Side-chain changes in a nanobody directed at YdeB

The target was the Bacillus transcription factor YdeB: MFEVGDSIFYPMQGAGIIESIEVKEVQGEIQQYFIIRLLLKKMEVMIPISKMDISRIRMVVDSHTLDNVLNNFHNGESDFSLSYKQRFKLNTEKMKTGNIEEGAEVVRDLLRIEKGKSLNSSEKLMLGNASKFLISEFSLVKGITDIQAKELLFS

The starting binder was a nanobody, numbered sequentially along its chain: QVQLQESGGGLVMTGGSLRLSCAVSGRTDIFINFAWFRQAPGKEREFVSGMEHDFFMIYSADSVKDRFTISRDKTKNTVYLQMNSLKPEDTAVYYCAARAQYNFGNPDDASGFDYWGQGTQVTVSS

The predicted pose of the binder on its target:
């Protein structure tokens, strides 16, 4: 299912690429690991091949799916009835799923709130991180620059 | 009450190896991540390696990849850092840390870790 060279999304970390498979001994157990390079960080992730199915790592979505996400990002409605506490909890859970539609909703909704009021520091951080994750996947899938991805989402 | 205690530091020659241990006691069923950080004199604390969620995901800083390996012995409640091919720039105090609660932080961000050991000195001589 997953192969070396695949582009993936890791929830809360952003887009990455499976660079190789390596044999490692951990706690006396020898097994094969995927070696994953995260695009947004100077670090790599190792995961046993046997554990990929139960991880939250997914393949990047296809271009058609991104077009639908972009449409909902611009044209979808936001629910502003929640308190800060409820909203922060909901948005945190959305980010944890790694689902691109839910991540886009977090960015959309926080941007719309920011137009009317300043966000607090925790929501500003969340908006920044969620935006980076979304941009990283858009850029990878569409084969466009970060600047071009930002223009599709924010202008 | 959770306690982390590092051991295994010391003086080693360039190219040598050390294995650091972090004994974990108290209520350990609440942890989602373990990590090693290090701090050299006059420098900021930096992430070295970590493992998360059922301890099968392993993260490594580029500066130590292929040389350092984090692992865990579930029966001893001990986290290890195997350090091979040591260089003088690896000289630092090494800290074991644990995260018990999910937060909106990155696995390499020290501010997201709830529990810390006292540190163990590693000195690599030329």
């Amino acid at each position: 299912m997953f192969e070396v060279g695949d582009s993936i999304f890791y929830p809360m970390q952003g887009a990455g690429i499976i660079e190789s498979i390596e044999v490692k001994e951990v706690q006396g157990e020898i097994q094969q690991y995927f070696i994953i390079r995260l695009l947004l960080k100077k670090m790599e992730v190792m995961i046993p091949i046997s554990k990929m199915d139960i991880s939250r790592i997914r393949m990047v979505v296809d271009s058609h799916t991104l077009d639908n996400v972009l449409n909902n990002f611009h044209n979808g409605e936001s629910d502003f009835s929640l308190s800060y506490k409820q909203r922060f909890k909901l948005n945190t859970e959305k980010m944890k799923t790694g689902n691109i539609e839910e991540g886009a909703e977090v960015v959309r909704d926080l941007l719309r709130i920011e137009k009317g009021k300043s966000l607090n520091s925790s929501e500003k951080l969340m908006l920044g991180n969620a935006s980076k994750f979304l941009i990283s996947e858009f850029s990878l899938v569409k084969g466009i620059t970060d600047i071009q991805a930002k223009e599709l989402l924010f202008s | 009450q959770v306690q982390l205690q590092e051991s295994g530091g010391g003086l080693v020659m360039t190219g040598g190896s050390l294995r650091l241990s972090c004994a974990v006691s108290g209520r350990t069923d609440i942890f989602i991540n373990f990590a090693w950080f290090r701090q050299a004199p006059g420098k900021e604390r930096e992430f070295v390696s970590g493992m998360e969620h059922d301890f099968f995901m392993i993260y490594s800083a580029d500066s130590v990849k292929d040389r350092f390996t984090i692992s865990r012995d579930k029966t001893k409640n001990t986290v290890y850092l195997q350090m091979n091919s040591l260089k003088p720039e690896d000289t630092a105090v090494y800290y074991c840390a644990a995260r018990a609660q999910y937060n909106f932080g990155n696995p390499d961000d020290a501010s997201g870790f709830d529990y810390w050991g006292q540190g163990t000195q590693v000195t690599v001589s030329s």

All structures and binding effects described here were computed, and none was measured.

The first candidate carried Pro107Ile in CDR3, a change that seemed to help predicted binding. The proline had rested against the target's Gln13, whereas isoleucine only grazed its Met43. Elsewhere, binder Phe55 gained contact with target Gln27, and binder Phe56 left target Pro48. These small exchanges did not explain the gain. The candidate became the incumbent, the design on which further changes were made and against which they were judged.

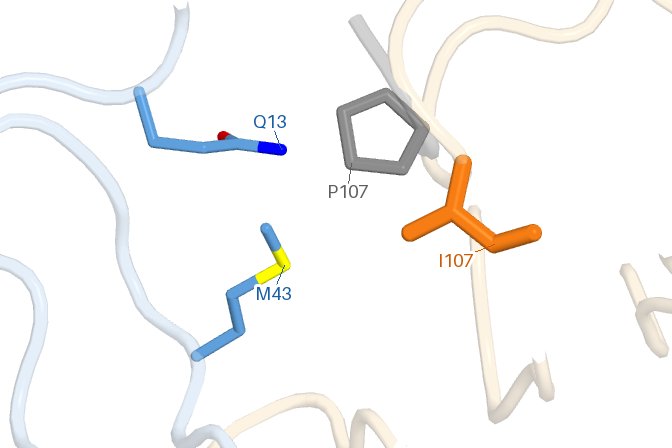
Pro107Ile beside target Gln13 and Met43, with the old side chain gray, the new one orange and target residues blue. Each close-up shows one of several predicted models, with close polar atoms joined by dashes; a bond that most other predictions lack is treated as absent in the text.

The Glu52Asp + Phe56Trp variant, altered in CDR2, was predicted to bind about as well as the incumbent. Either acid at position 52 only brushed the target's Tyr10. Phenylalanine at 56 had lain against target Lys51, and the larger tryptophan also covered Ile47 and Pro48. The pair brought wider coverage without a clear benefit and was not kept.

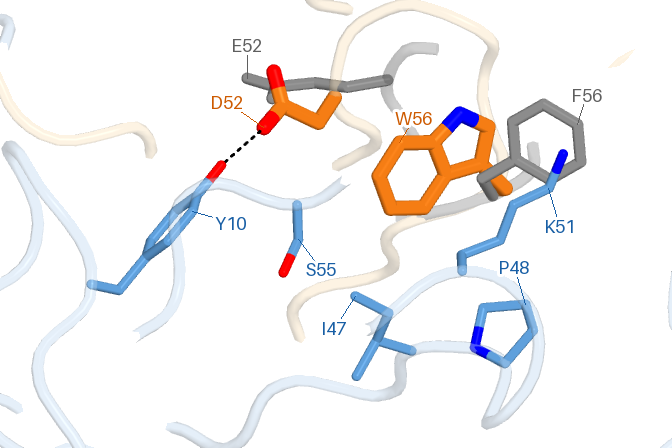
Glu52Asp + Phe56Trp near target Tyr10, Ile47, Pro48 and Lys51.

Next to the incumbent, Ile58Val + Asp108Tyr bound worse in the model. Valine, in CDR2, preserved the backbone hydrogen bond and packing with the target's Met46 but fell short of Val26. Tyrosine, in CDR3, still lay against target Met43 but gave up the aspartate's salt bridge to Lys41. Losing the charge pair was a plausible cause, though neither change was tested alone.

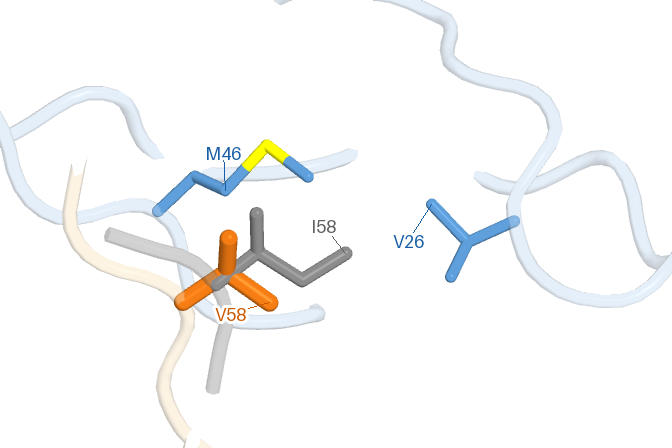
Ile58Val with target Val26 and Met46.

Predicted affinity improved after Phe55Leu + Met57Lys, both in CDR2. Leucine surrendered the phenylalanine's contact with target Gln27 and found no steady partner. Lysine lay against target Tyr10 and Ile47 as methionine had, its methylene chain presumably supplying a similar nonpolar surface. The contacts offered no clear reason for the improvement. Both changes passed into the incumbent.

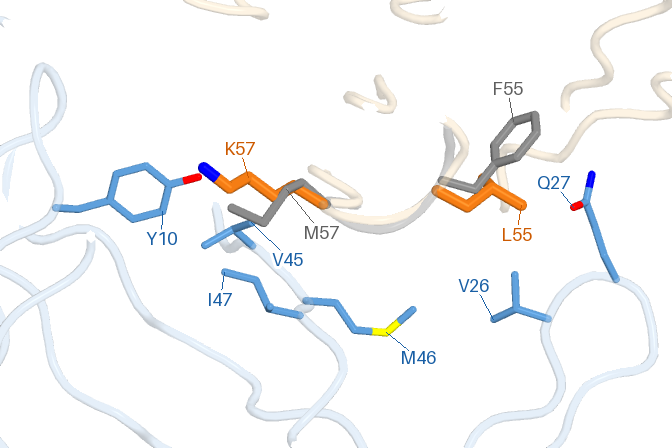
Phe55Leu + Met57Lys near target Tyr10, Gln27 and Ile47.

Ile58Leu + Phe104Trp + Asp108Leu made the nanobody a weaker predicted binder. Leucine at 58 reproduced the isoleucine's contacts. In CDR3, Phe104 had touched the target's Met12, Thr92 and Lys96, but tryptophan held only Met12. Leucine at 108 stayed on target Met43 and could not pair with Lys41. Either CDR3 loss might have been responsible, and the incumbent stood.

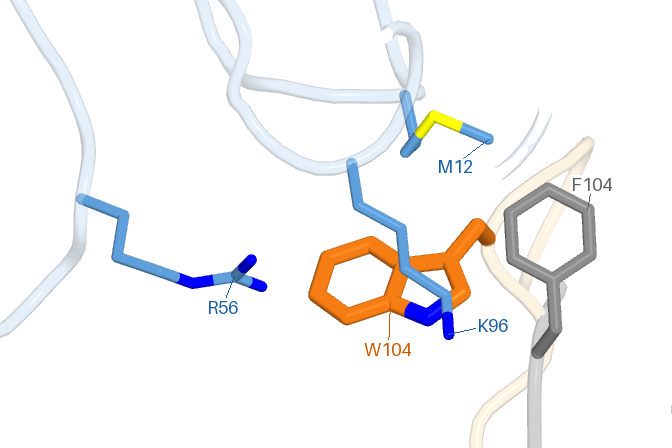
Phe104Trp with target Met12 and Lys96, the old binder laid onto the new pose.

The CDR2 combination Leu55Tyr + Phe56Trp + Tyr59Gly appeared to hurt binding in the calculations. Tyrosine at 55 scarcely reached target Gln27, while tryptophan at 56 added Ile47 and Ser55 to the target residues covered. Glycine at 59 removed a ring that had packed against the target's Tyr10, Met43 and Val45, along with a hydrogen bond to Tyr10. Since Trp56 had been tolerated in an earlier pair, the missing tyrosine was the likeliest cause.

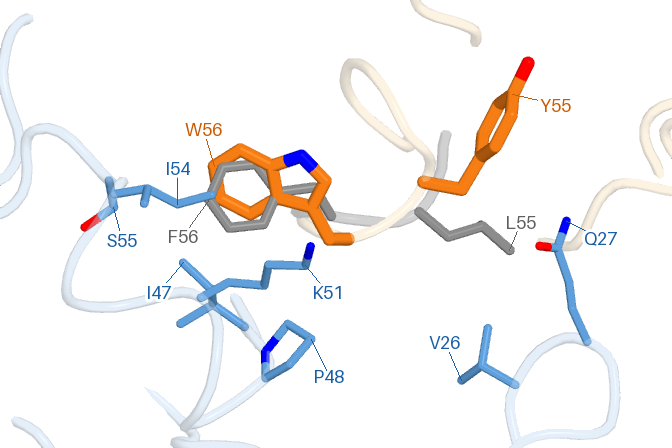
Leu55Tyr + Phe56Trp near target Gln27, Ile47, Pro48, Lys51 and Ser55.

The Phe56Glu variant, set against the incumbent, was a weaker binder by prediction. Glutamate touched the target's Pro48 and Lys51, as the ring had, but formed no salt bridge with the lysine. Binder Phe104 also lost target Lys96. In this setting, a carboxylate may have been a poor substitute for a nonpolar face. The phenylalanine stayed.

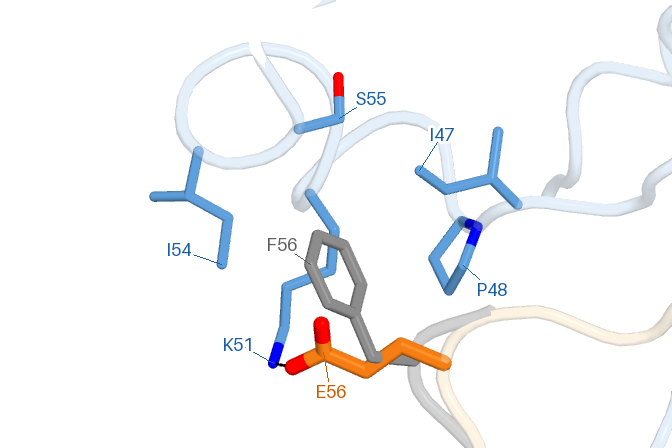
Phe56Glu beside target Pro48 and Lys51.

Compared with the incumbent, Leu55His + Phe56Gln + Ile58Phe was expected to bind worse. Histidine reached the target's Gln27, and phenylalanine at 58 maintained the contacts with Val26 and Met46. Glutamine at 56 held target Lys51 but lost Pro48, and binder Phe104 again left target Lys96 while gaining Met126. Thinner packing at 56 may have contributed, but the changes could not be separated, and none was kept.

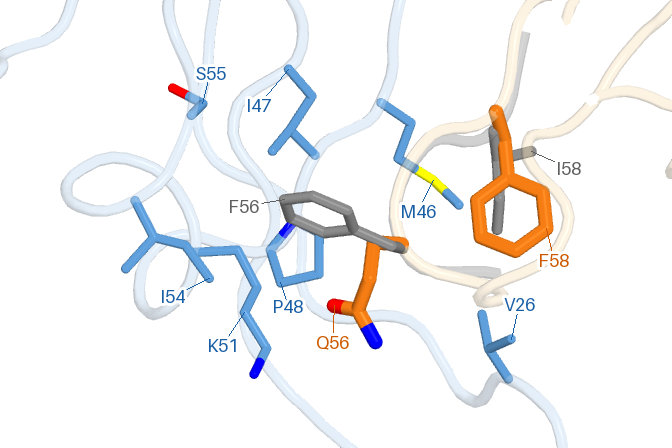
Phe56Gln + Ile58Phe near target Val26, Met46, Pro48 and Lys51.

Computed affinity after Ile58Asn + Asp108Met was greatly reduced. The nanobody could no longer be placed reliably on the target, so no new contacts could be read. The changes removed the isoleucine that had lain on target Val26 and Met46 and the aspartate that had paired with Lys41. Disturbing both sites together may have unsettled the whole arrangement.

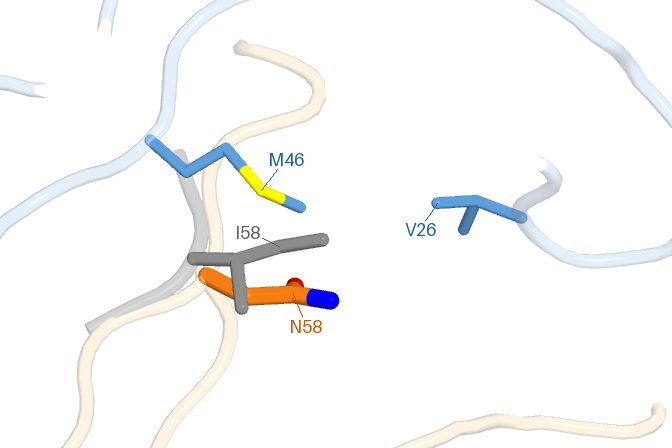
Ile58Asn with target Val26 and Met46, the variant laid onto the earlier design's pose.

Asp109Tyr, in CDR3, made little difference to predicted binding. The aspartate had no lasting contact with the target, and tyrosine merely skimmed its Lys41 and Asn129. Unlike its neighbor Asp108, this acid had no salt bridge to lose, which probably explained the tolerance. The incumbent was retained.

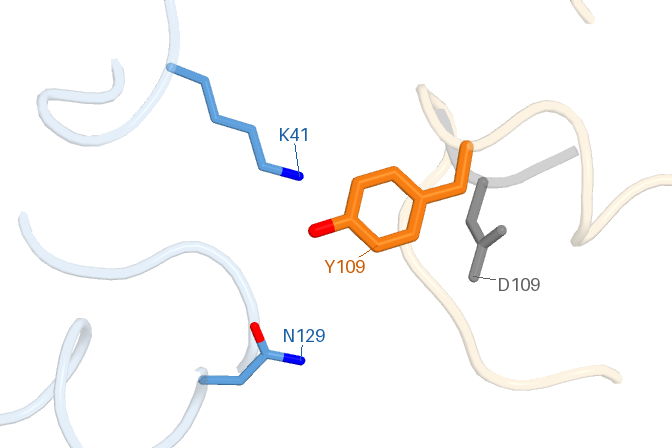
Asp109Tyr near target Lys41 and Asn129.

Lys57Gly + Ile58Arg + Phe104Pro seemed to strengthen modelled binding. Glycine reduced the packing on target Tyr10 and Ile47 to a light touch. Arginine lost target Val26 but kept the packing and backbone hydrogen bond with Met46, so an isoleucine on Val26 was evidently dispensable here.

Proline at 104 left the target's Met12, Thr92 and Lys96 for Ser122, Leu125 and Met126, and made a hydrogen bond to Asn129 involving backbone. Binder Tyr59 also gained target Gln13 and Leu38. Proline restricts a loop's shape and may have settled CDR3 favorably, although its effect was not isolated. This candidate became the incumbent.

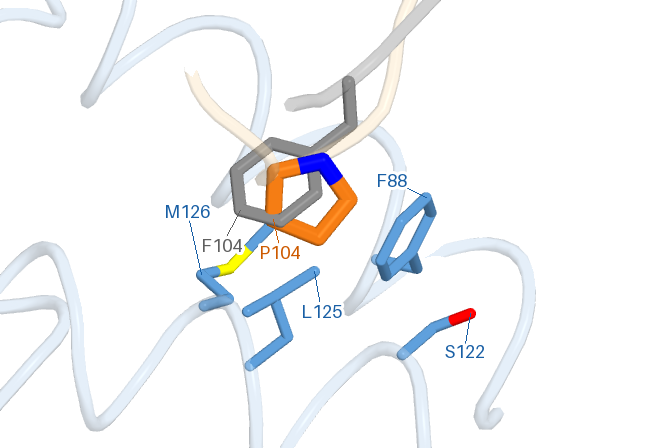
Phe104Pro with target Ser122, Leu125 and Met126, the old binder laid onto the new pose.

The Phe56Asp + Gly105Arg variant was a weaker predicted binder than the new incumbent. Aspartate formed a salt bridge with the target's Lys51 and touched Pro48, but abandoned the ring's contacts with Ile47 and Ile54. Arginine, in CDR3, lay against target Leu125, which glycine had only grazed. Meanwhile, binder Tyr59 lost its packing on target Tyr10, and binder Ile107 left target Met43. The new charge pair apparently did not repay these losses, and both changes were dropped.

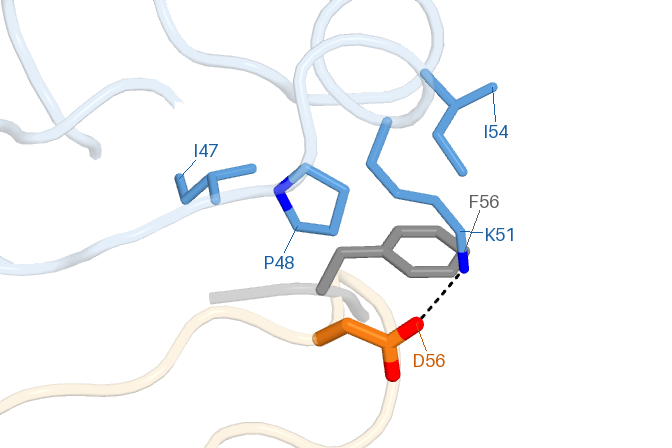
Phe56Asp with target Ile47, Pro48, Lys51 and Ile54.

Phe56Glu, tried on this incumbent, gave about equal binding in the model. Glutamate touched the target's Pro48 and Lys51 and let go of Ile47 and Ile54, but binder Leu55 now reached target Ile54 and Ser55. That compensation might explain why a change that had hurt earlier was tolerated here. It was not adopted.

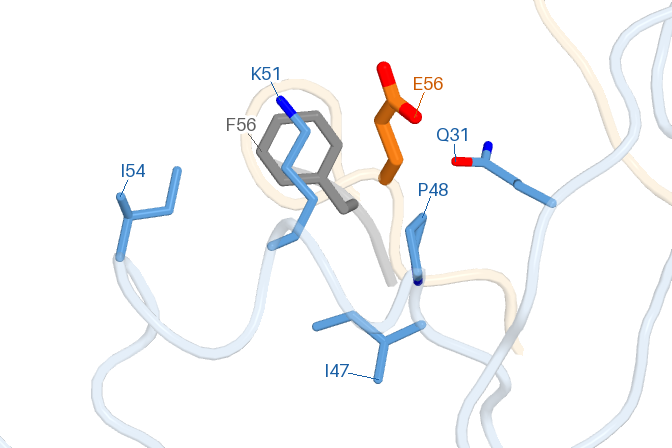
Phe56Glu near target Ile47, Pro48, Lys51 and Ile54.

Predicted affinity was essentially unchanged after Tyr102Glu in CDR3. The tyrosine had been lying against the target's Met12, Thr92 and Lys96, whereas glutamate made no steady contact. Binder Pro104 picked up target Met12 while losing Leu125, and binder Asn106 left target Lys41. The ring therefore seemed replaceable, but with nothing gained the incumbent remained.

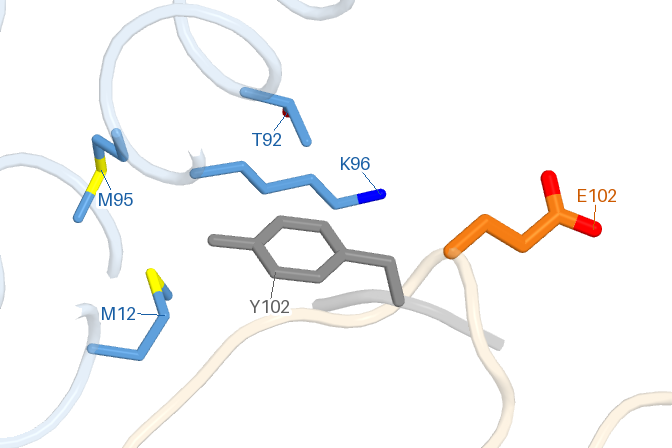
Tyr102Glu near target Met12, Thr92 and Lys96.

Gly57Thr + Tyr102Glu + Asn106Ala made the nanobody bind better by prediction. Threonine restored packing against the target's Tyr10 and Ile47, and its branched side chain suits an extended backbone. Glutamate again had no steady partner, and alanine, in CDR3, exchanged the asparagine's packing on target Lys41 for glancing contacts. Binder Ile107 gained packing and a backbone-mediated hydrogen bond with target Gln13, while binder Pro104 moved from target Leu125 and Met126 toward Lys96. Because Tyr102Glu alone had been neutral, the benefit probably involved Thr57, Ala106 or both. All three changes were kept.

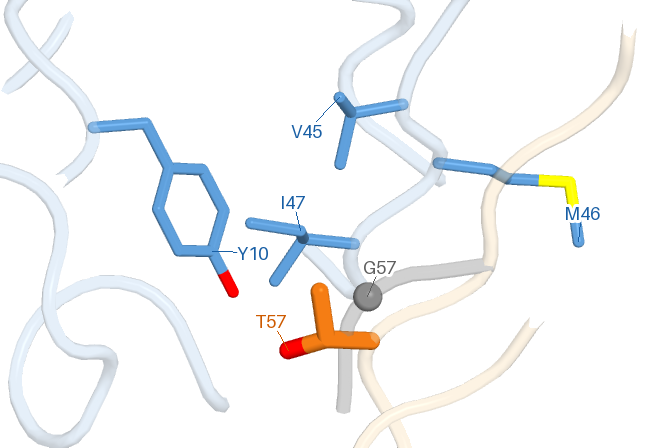
Gly57Thr with target Tyr10, Val45, Met46 and Ile47.

This candidate was the best overall, with a confidently modelled interface and far better predicted binding than the start. Its net changes were Phe55Leu + Met57Thr + Ile58Arg + Tyr102Glu + Phe104Pro + Asn106Ala + Pro107Ile.

Its sequence was: QVQLQESGGGLVMTGGSLRLSCAVSGRTDIFINFAWFRQAPGKEREFVSGMEHDLFTRYSADSVKDRFTISRDKTKNTVYLQMNSLKPEDTAVYYCAARAQENPGAIDDASGFDYWGQGTQVTVSS

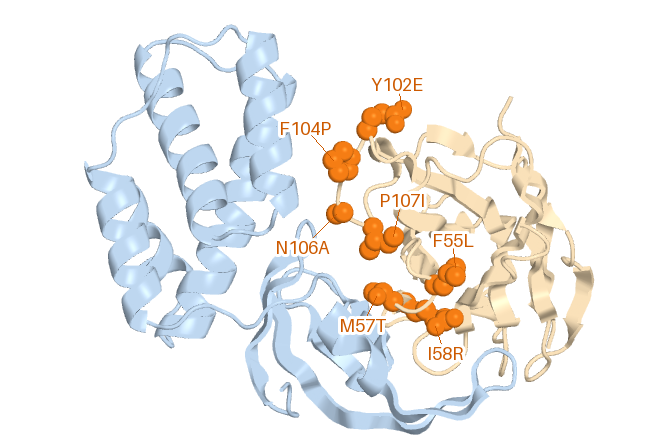
The final complex, with the target pale blue, the binder pale orange and side chains that differ from the start as orange spheres.

The predictions favored a binder whose CDR2 and adjoining framework ran along the target's strand from Met43 to Pro48, with backbone hydrogen bonds from binder positions 58 and 60 to target Met46 and Glu44. Position 58 made its bond with varied side chains, and the best design used a long one lying on Met46. Tyrosine was favored at 59, against target Tyr10, Met43 and Val45, and threonine suited 57, against Tyr10 and Ile47. No replacement improved on phenylalanine at 56, over target Ile47, Pro48, Lys51 and Ile54. The framework's Asp62 and Lys65 paired with target Arg37 and Glu44, though neither was varied.

In CDR3, the predictions favored proline at 104, isoleucine at 107 beside target Gln13 and Met43, and aspartate at 108 opposite target Lys41. Every candidate lacking that aspartate fared worse, although each also altered position 58. The results argued against removing Asp108 or Tyr59, against polar replacements at 56, which were neutral at best, and against enlarging a side chain merely to touch more of the target.